# Designing a minibinder for a Streptomyces transcriptional activator domain protein

The target is a bacterial transcriptional activator domain-containing protein from Streptomyces.

Target sequence, possibly a single domain: MRSEGIHRRAAAEELLLALDRYLSAHQAALAAIVVDPYRETAHRIAIEVHAAEGNIACAVKHYLEYRRLLQQELKVSPSPRMTELIRELTTA

Starting minibinder sequence: MLERVLSDFSSEDGELNAELFSILKRFATKVIKKKDNAPPYEKENAISQVAYIFQMLSKDYRKKIIDFIKKEFPDYKLGKEIVETLEKLL

Computed backbone of the complex, before any changes:
């Protein structure tokens, strides 16, 4: 009879599990950046976590720091996928 | 001189500032249109995020973003609140 359970309690548990997955992904992305600072997928995950938390300012800051790192060290720009991510986060 | 070399990229990169200006115009537009009638805590959070990004801009671009918001959103309460906050940060 609890099979259809839900109440607000089950919905709250799903929300907490989703949050935990985001925090774990953020921690993994940060660790990957320490090992390989040029790994774009790690930076994109970190940016996406900031956005999921509603912190667009930190997403933009991380993007600009990454863009500057690539320009300074490798003389390249972020991929179009990274640029599109920021555009999607900031467009109405 | 050494200080100038180390700081060149953040303040003198014209393309970085132009990109950031475009990003902030889009974000401010989104915020003003979506949050003008939002609860105070949501508006305060949105203003803080706009101000955070604003402070990454060069002084010339700071003036330009304020003019943009005044011109495009003169009838939005949140647009006026944002301009008031940003003018303190010029």
């Amino acid at each position: 009879m609890r099979s259809e359970g839900i109440h607000r309690r089950a919905a709250a548990e799903e929300l907490l599990l989703a949050l935990d997955r985001y925090l774990s992904a953020h921690q993994a992305a940060l660790a990957a950046i320490v090992v390989d600072p040029y790994r774009e997928t790690a930076h994109r995950i970190a940016i996406e976590v900031h956005a999921a938390e509603g912190n667009i300012a930190c997403a933009v800051k991380h993007y600009l720091e990454y863009r500057r790192l690539l320009q300074q060290e490798l003389k390249v720009s972020p991929s179009p996928r990274m640029t599109e991510l920021i555009r999607e986060l900031t467009t109405a | 001189m050494l200080e100038r070399v180390l700081s060149d990229f953040s303040s003198e990169d014209g393309e970085l500032n132009a990109e950031l200006f475009s990003i902030l115009k889009r974000f401010a537009t989104k915020v003003i249109k979506k949050k003008d009638n939002a609860p105070p805590y949501e508006k305060e959070n949105a203003i803080s995020q706009v101000a955070y990004i604003f402070q990454m801009l060069s002084k010339d671009y700071r003036k330009k973003i304020i003019d943009f918001i005044k011109k495009e959103f003169p009838d939005y309460k949140l647009g006026k609140e944002i301009v008031e906050t940003l003018e303190k940060l010029l």

Every structure, gain, loss and neutral result described here is computed rather than measured.

Round 1. The starting design receives aspartate in place of Glu15 and glutamine in place of Arg26, both in its first helix. Glu15 grazes target Arg67, while Arg26 lightly touches target Arg87, Thr90 and Thr91. The pair is computed to be strongly unfavorable, and the starting design remains the current lead. No reliable bound arrangement emerges, and such faint original contacts do not explain so large a loss.

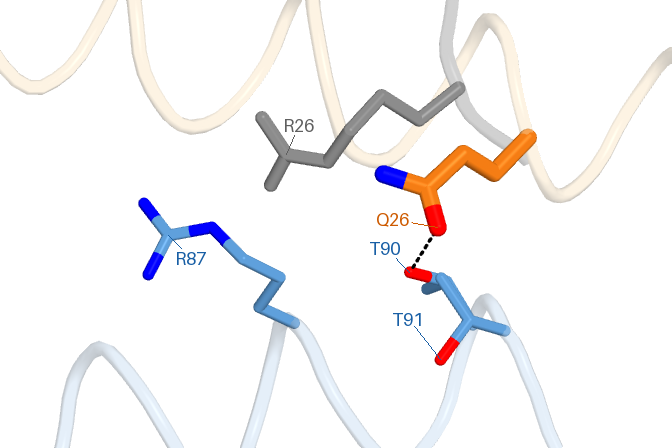
Glutamine in place of Arg26 near target Arg87, Thr90 and Thr91, with the old side chain gray, the new one orange and target residues blue. These views use one predicted model apiece and draw its polar contacts as dashes; the text follows the consensus of the predictions, so the two can differ.

Round 2. Aspartate in place of Glu15, beside target Arg67, returns with asparagine in place of Glu3, a residue of the binder's opening loop with no lasting partner. This combination is computed to be favorable and becomes the current lead. Asn3 hydrogen-bonds to target Lys61, and Asp15 still only grazes Arg67, while binder Ile23 loses contact with target Thr90. The new hydrogen bond may contribute. Because Asp15 appears in both rounds, suspicion for the earlier loss falls on Gln26.

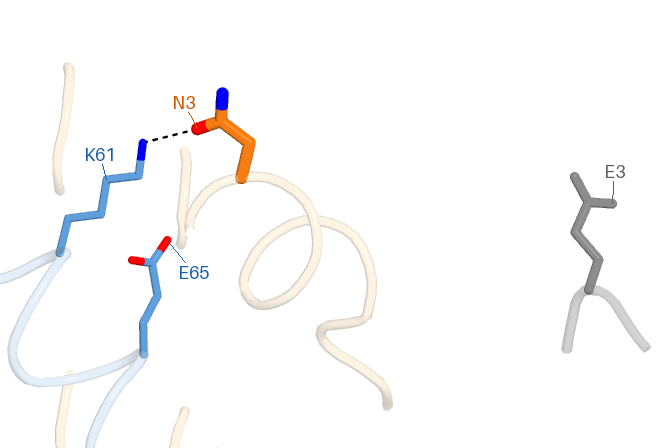
Asparagine in place of Glu3, with target Lys61 and Glu65.

Round 3. The mutations are glutamate in place of Val5 and leucine in place of Lys30. Val5, in the loop, meets target Arg68 through packing and a backbone hydrogen bond. Lys30, in the first helix, hydrogen-bonds to the backbone of target Leu89 and lies along Thr90, Thr91 and Ala92. The result is computed to be highly unfavorable, with no dependable model of the complex. Leucine lacks the amino group that may suit the target's chain end, though Glu5 could also be responsible.

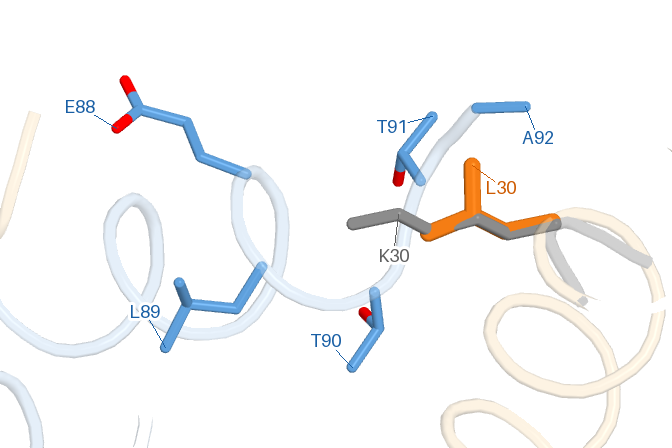
Leucine in place of Lys30, beside target Glu88 through Ala92.

Round 4. The loop takes tryptophan in place of Leu2, which rests against target Glu65, and asparagine in place of Asp13, which forms a salt bridge with target Arg68. The effect is computed to be about neutral, so neither is kept. Trp2 spreads across target Ile33, His43, His62, Glu65, Tyr66 and Leu69, while Asn13 gives up the salt bridge and merely brushes target Gln71. Added packing and lost charge pairing may offset each other.

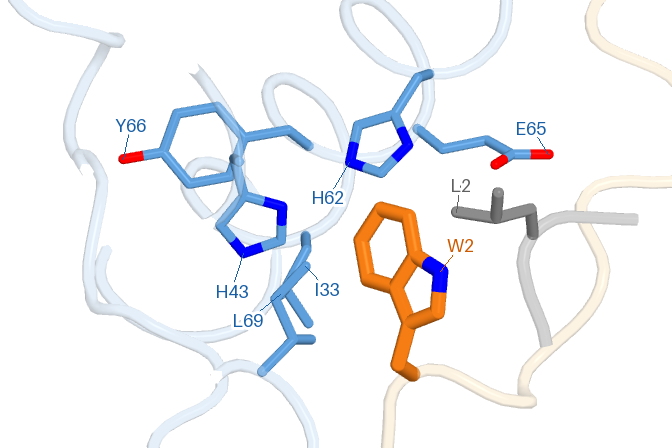
Tryptophan in place of Leu2, with target Ile33, His43, His62, Glu65, Tyr66 and Leu69.

Round 5. This round combines alanine in place of Glu19, isoleucine in place of Leu20 and isoleucine in place of Gln49. In the first helix, Glu19 hydrogen-bonds to target Tyr63 and pairs with Arg67, and Leu20 touches target Leu64. In the second, Gln49 hydrogen-bonds to the target backbone at Gly54, Ile56 and Ala57. Together the mutations are computed to be strongly unfavorable. The binder cannot be placed with confidence, plausibly because two polar anchors disappear at once.

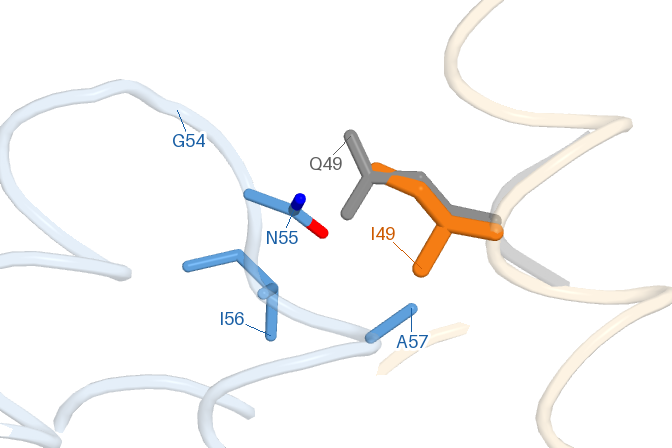
Isoleucine in place of Gln49, beside target Gly54 through Ala57.

Round 6. The binder takes asparagine in place of Arg26 and aspartate in place of both Asn45 and Tyr61. Arg26 hydrogen-bonds to target Thr90 but lies near the like-charged target Arg87; the others, in the second and third helices, have no stable target partners. The set is computed to be favorable and is carried forward. Asn26 skims target Thr90 and Thr91, Asp45 skims target Gly54, and Asp61 makes no lasting contact. Binder Ile23 regains target Thr90, and binder Lys30 adds a hydrogen bond to the backbone of target Glu88. Reduced charge repulsion may help, but cannot be the whole explanation, since glutamine also removes that charge in round 1.

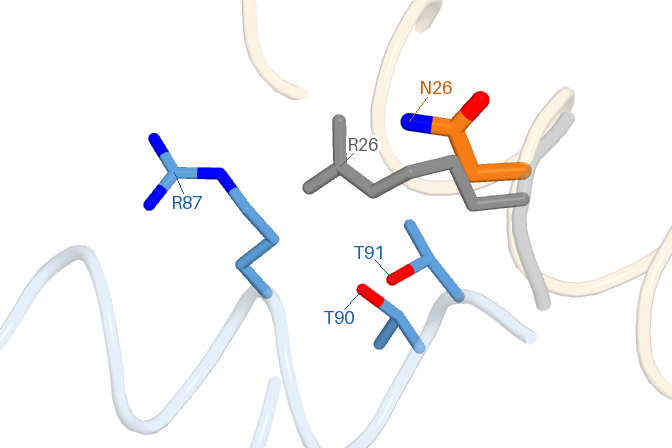
Asparagine in place of Arg26, with target Arg87, Thr90 and Thr91.

Round 7. Phenylalanine in place of Leu2, now without a steady partner, accompanies aspartate in place of Glu19, which engages target Tyr63 and Arg67. The variant is computed to be unfavorable by a wide margin. Phe2 finds no partner. Asp19 retains the hydrogen bond and salt bridge but stops packing against Tyr63, suggesting that glutamate's length matters as well as its charge.

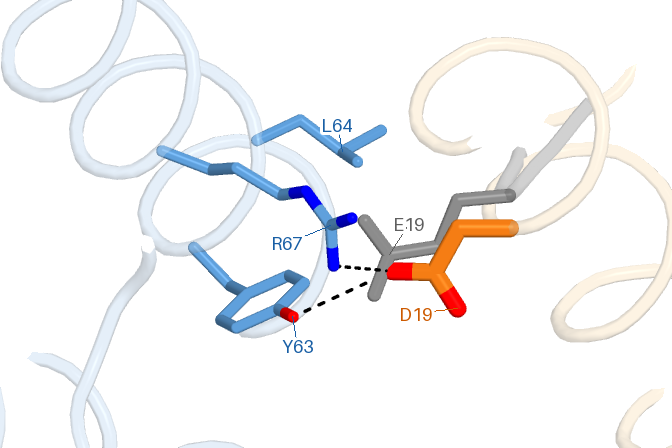
Aspartate in place of Glu19, with target Tyr63, Leu64 and Arg67.

Round 8. Next come glutamate in place of Asp13, the salt-bridge partner of target Arg68, and glycine in place of Asp15, which grazes target Arg67. These are computed to be unfavorable. Gly15 still grazes Arg67, but Glu13 loses the bridge, binder Phe9 leaves Arg68, and binder Lys30 releases target Glu88. A new hydrogen bond from binder Glu12 to target Gln71 apparently fails to compensate. The longer acid may fit the loop poorly, and glycine may loosen the helix.

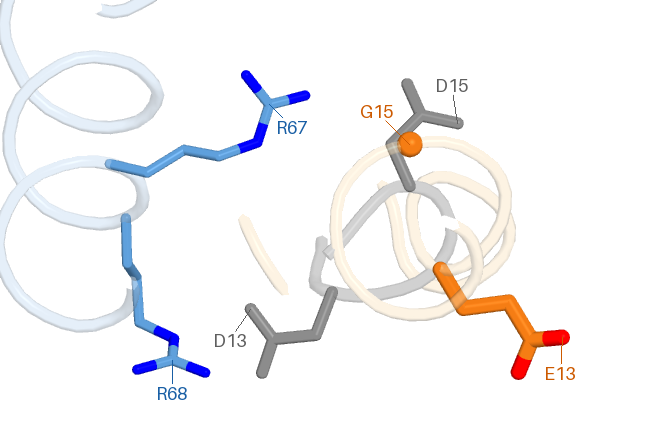
Glutamate in place of Asp13 and glycine in place of Asp15, with target Arg67 and Arg68.

Round 9. The first helix receives methionine in place of Leu16 and valine in place of Phe27. Leu16 lies against target Arg67 and Arg68; Phe27 covers target Ile56 and Thr90 and shares a backbone hydrogen bond with the latter. The outcome is computed to be unfavorable. Met16 adds contact with target Leu64, but Val27 loses Ile56 and the hydrogen bond, and binder Ile23 and Lys30 also shed contacts. Valine is probably too small to replace the ring.

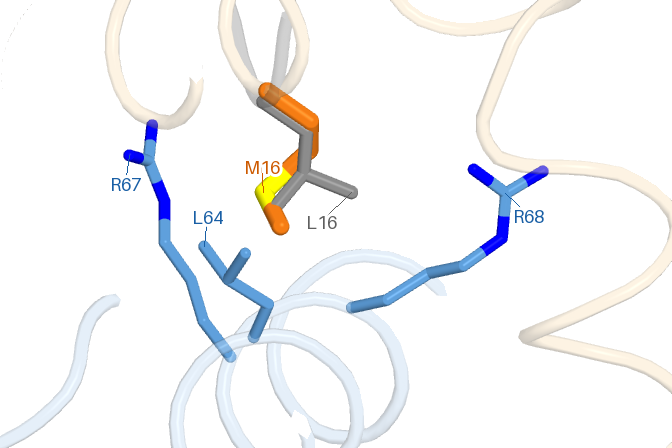
Methionine in place of Leu16, with target Leu64, Arg67 and Arg68.

Round 10. Phenylalanine in place of Leu16, against target Arg67 and Arg68, is paired with glutamate in place of Asn26, at the edge of target Thr90 and Thr91. The pairing is computed to be highly unfavorable and yields no trustworthy bound structure. A rigid ring may crowd the space that leucine fills, but its effect cannot be separated from that of the new charge.

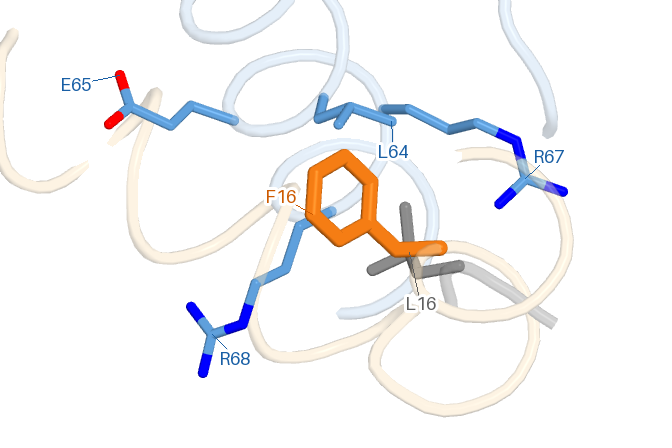
Phenylalanine in place of Leu16, with target Leu64, Glu65, Arg67 and Arg68.

Round 11. Threonine in place of Asn26, which skims target Thr90 and Thr91, joins isoleucine in place of Gln49, which bonds to the target backbone at Gly54, Ile56 and Ala57. The change is computed to be strongly unfavorable, leaving the binder's placement uncertain. Isoleucine cannot reproduce the amide's hydrogen bonds, a likely cause shared with round 5, although neither round tests it alone.

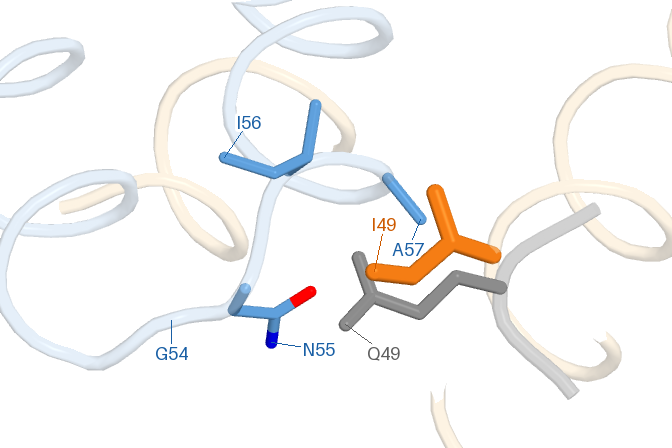
Isoleucine in place of Gln49, with target Gly54, Asn55, Ile56 and Ala57.

Round 12. Serine in place of Met1 and alanine in place of Arg4 alter loop residues without lasting contacts, while aspartate in place of Glu19 shortens the partner of target Tyr63 and Arg67. The trio is computed to be very unfavorable. No convincing complex results, and the parallel with round 7 points toward Asp19.

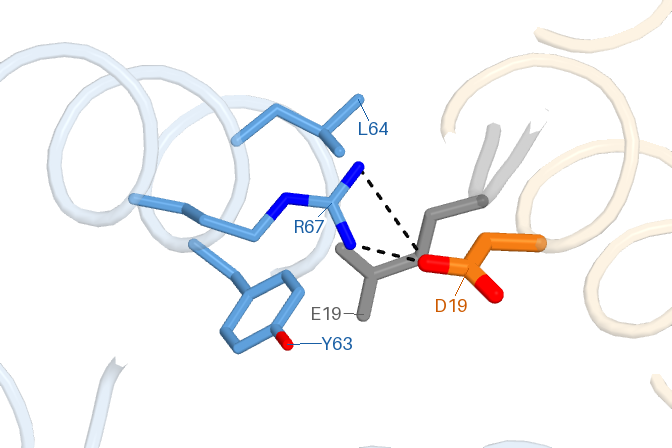
Aspartate in place of Glu19, near target Tyr63, Leu64 and Arg67.

Round 13. The round tests leucine in place of Phe9, a loop residue resting on target Arg68, and glycine in place of Ala46, which has no steady partner. The net effect is computed to be roughly neutral, and the current lead stands. Leu9 meets target Gln72, binder Glu12 meets target Gln71, and Gly46 remains unengaged. Binder Asp13 loses its salt bridge and binder Lys30 its bond to target Glu88. The loop seems able to trade one set of contacts for another.

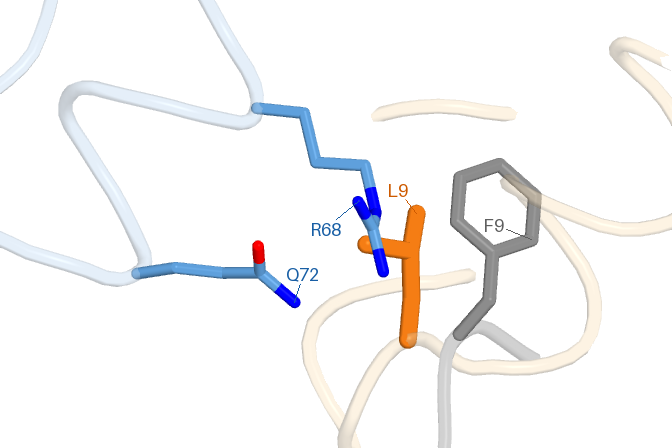
Leucine in place of Phe9, with target Arg68 and Gln72.

Round 14. Tyrosine in place of Phe27 comes with arginine in place of Lys30. Phe27 covers target Ile56 and Thr90, while Lys30 bonds to the target backbone at Glu88 and Leu89 and lies along Thr90 through Ala92. This pair is computed to be unfavorable. Tyr27 preserves the ring's contacts, Arg30 keeps the hydrogen bonds but loses Thr90, and binder Gln49 gains packing against target Ile56. These small differences do not clearly explain the decline.

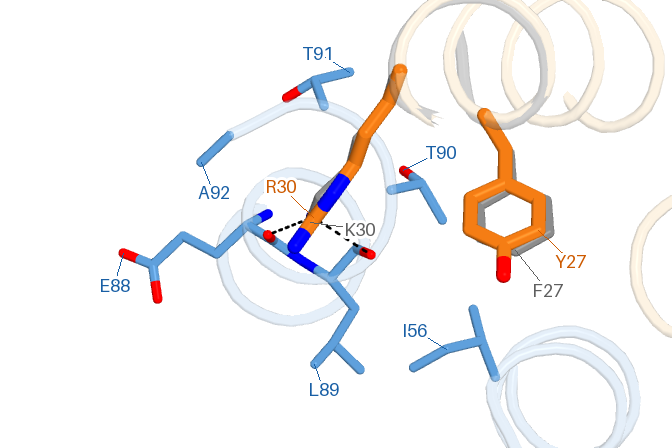
Arginine in place of Lys30 and tyrosine in place of Phe27, with target Ile56 and Glu88 through Ala92.

Round 15. The mutations are glutamate in place of Lys34, a first-helix residue with no stable target contact, and leucine in place of Ile53, which meets target Ala57 and Val60 from the second helix. They are computed to be favorable, and both enter the current lead. Leu53 keeps the same partners and Glu34 gains none. Binder Lys30 exchanges its hydrogen bonds to the target backbone for packing against target Leu89. Leucine's shape, its helix preference or the more negative surface could help, but the contacts give no clear answer.

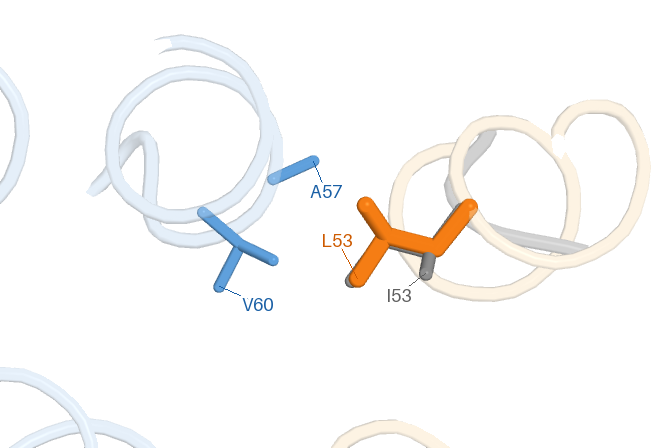
Leucine in place of Ile53, with target Ala57 and Val60.

Round 16. Asparagine in place of Asp15, which grazes target Arg67, accompanies aspartate in place of Tyr52, a second-helix residue lying against target Ala57 and Lys61. The exchange is computed to be essentially neutral and is not retained. Asn15 behaves like its predecessor, while Asp52 only brushes the ring's former partners. The aromatic packing may be dispensable, or attraction to Lys61 may make up for it.

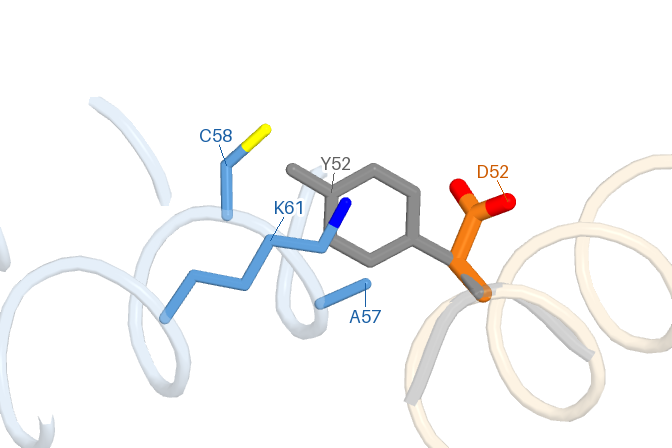
Aspartate in place of Tyr52, with target Ala57, Cys58 and Lys61.

Round 17. The binder receives tryptophan in place of Leu16, against target Arg67 and Arg68, and glutamine in place of Lys30, along target Leu89 through Ala92. The result is computed to be strongly unfavorable. Trp16 keeps Arg68 and leaves Arg67, packing against target Leu64 and bonding to its backbone; binder Glu19 also reaches Leu64. Gln30 loses Leu89 but bonds to the backbone of target Thr91. The new hydrogen bonds may be outweighed by excess bulk or the missing positive charge.

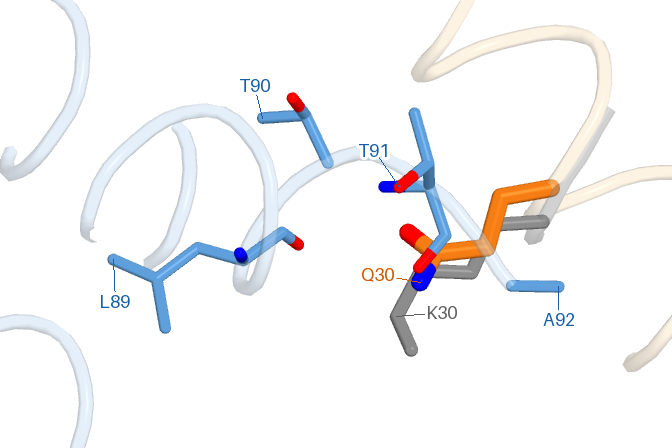
Glutamine in place of Lys30, beside target Leu89 through Ala92.

Round 18. Methionine in place of Lys30, along the target's chain end, is combined with phenylalanine in place of Leu53, on target Ala57 and Val60. These mutations are computed to be highly unfavorable, and no reliable binding geometry emerges. Methionine offers similar reach without lysine's charge, and the ring may overfill a close helix contact; either could account for the loss.

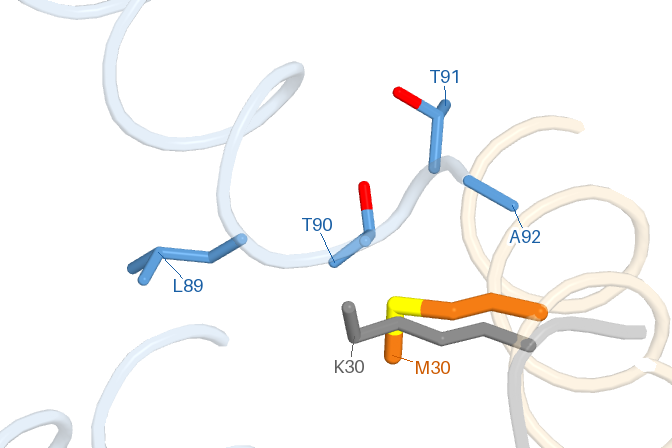
Methionine in place of Lys30, beside target Leu89 through Ala92.

Round 19. This variant has aspartate in place of Glu19, leucine in place of Ile23 and tyrosine in place of Leu53. Glu19 engages target Tyr63 and Arg67, Ile23 sits among target Val60, Ile86 and Thr90, and Leu53 meets target Ala57 and Val60. The combination is computed to be strongly unfavorable, with no credible complex to inspect. The shorter acid and a ring at position 53 both echo earlier losses, leaving Leu23's part unknown.

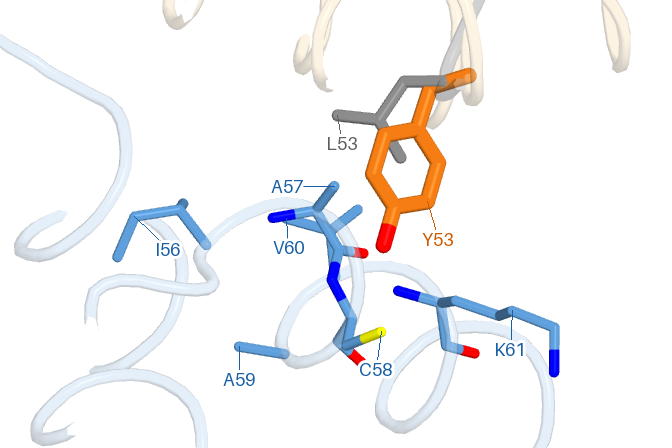
Tyrosine in place of Leu53, beside target Ile56 through Lys61.

The best design overall is the lead from round 15, computed to be far more favorable than the start and to have a confidently predicted interface. It carries Asn3 and Asp15 from round 2, Asn26, Asp45 and Asp61 from round 6, and Glu34 and Leu53 from round 15.

Final sequence: MLNRVLSDFSSEDGDLNAELFSILKNFATKVIKEKDNAPPYEKEDAISQVAYLFQMLSKDDRKKIIDFIKKEFPDYKLGKEIVETLEKLL

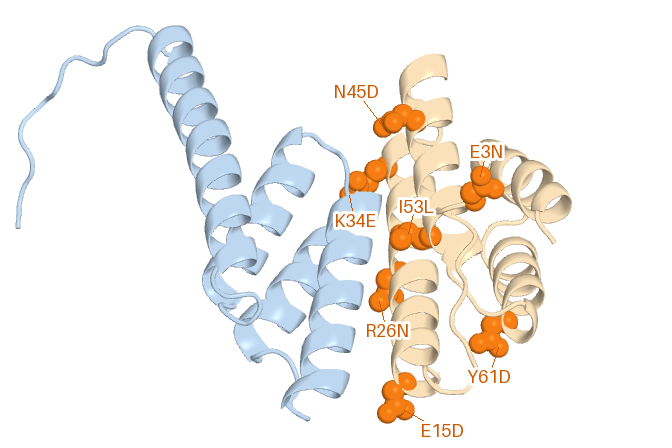
The final complex, with the target pale blue, the binder pale orange and side chains that differ from the start as orange spheres.

For this target, the predictions favor a binder that surrounds hydrophobic packing with polar anchors, although mutations made in groups leave each preference an inference. In the first helix, they favor leucines at 16 and 20 against target Leu64, Arg67 and Arg68, isoleucine at 23 by target Val60 and Ile86, and phenylalanine at 27 over target Ile56 and Thr90. In the second, an aliphatic residue at 53 suits target Ala57 and Val60, while binder Met56, never varied, rests against target Lys61. The favored polar residues are glutamate at 19 for target Tyr63 and Arg67, glutamine at 49 for the target backbone around Gly54, and lysine at 30 along the target's chain end.

The binder's opening loop, including the bridge from Asp13 to target Arg68, and position 52 appear more adaptable. Predicted gains come with mutations mostly at or beyond the interface rim. The predictions argue against shortening Glu19, making position 49 hydrophobic, replacing Phe27 or Lys30, or putting aromatic rings at 16 or 53.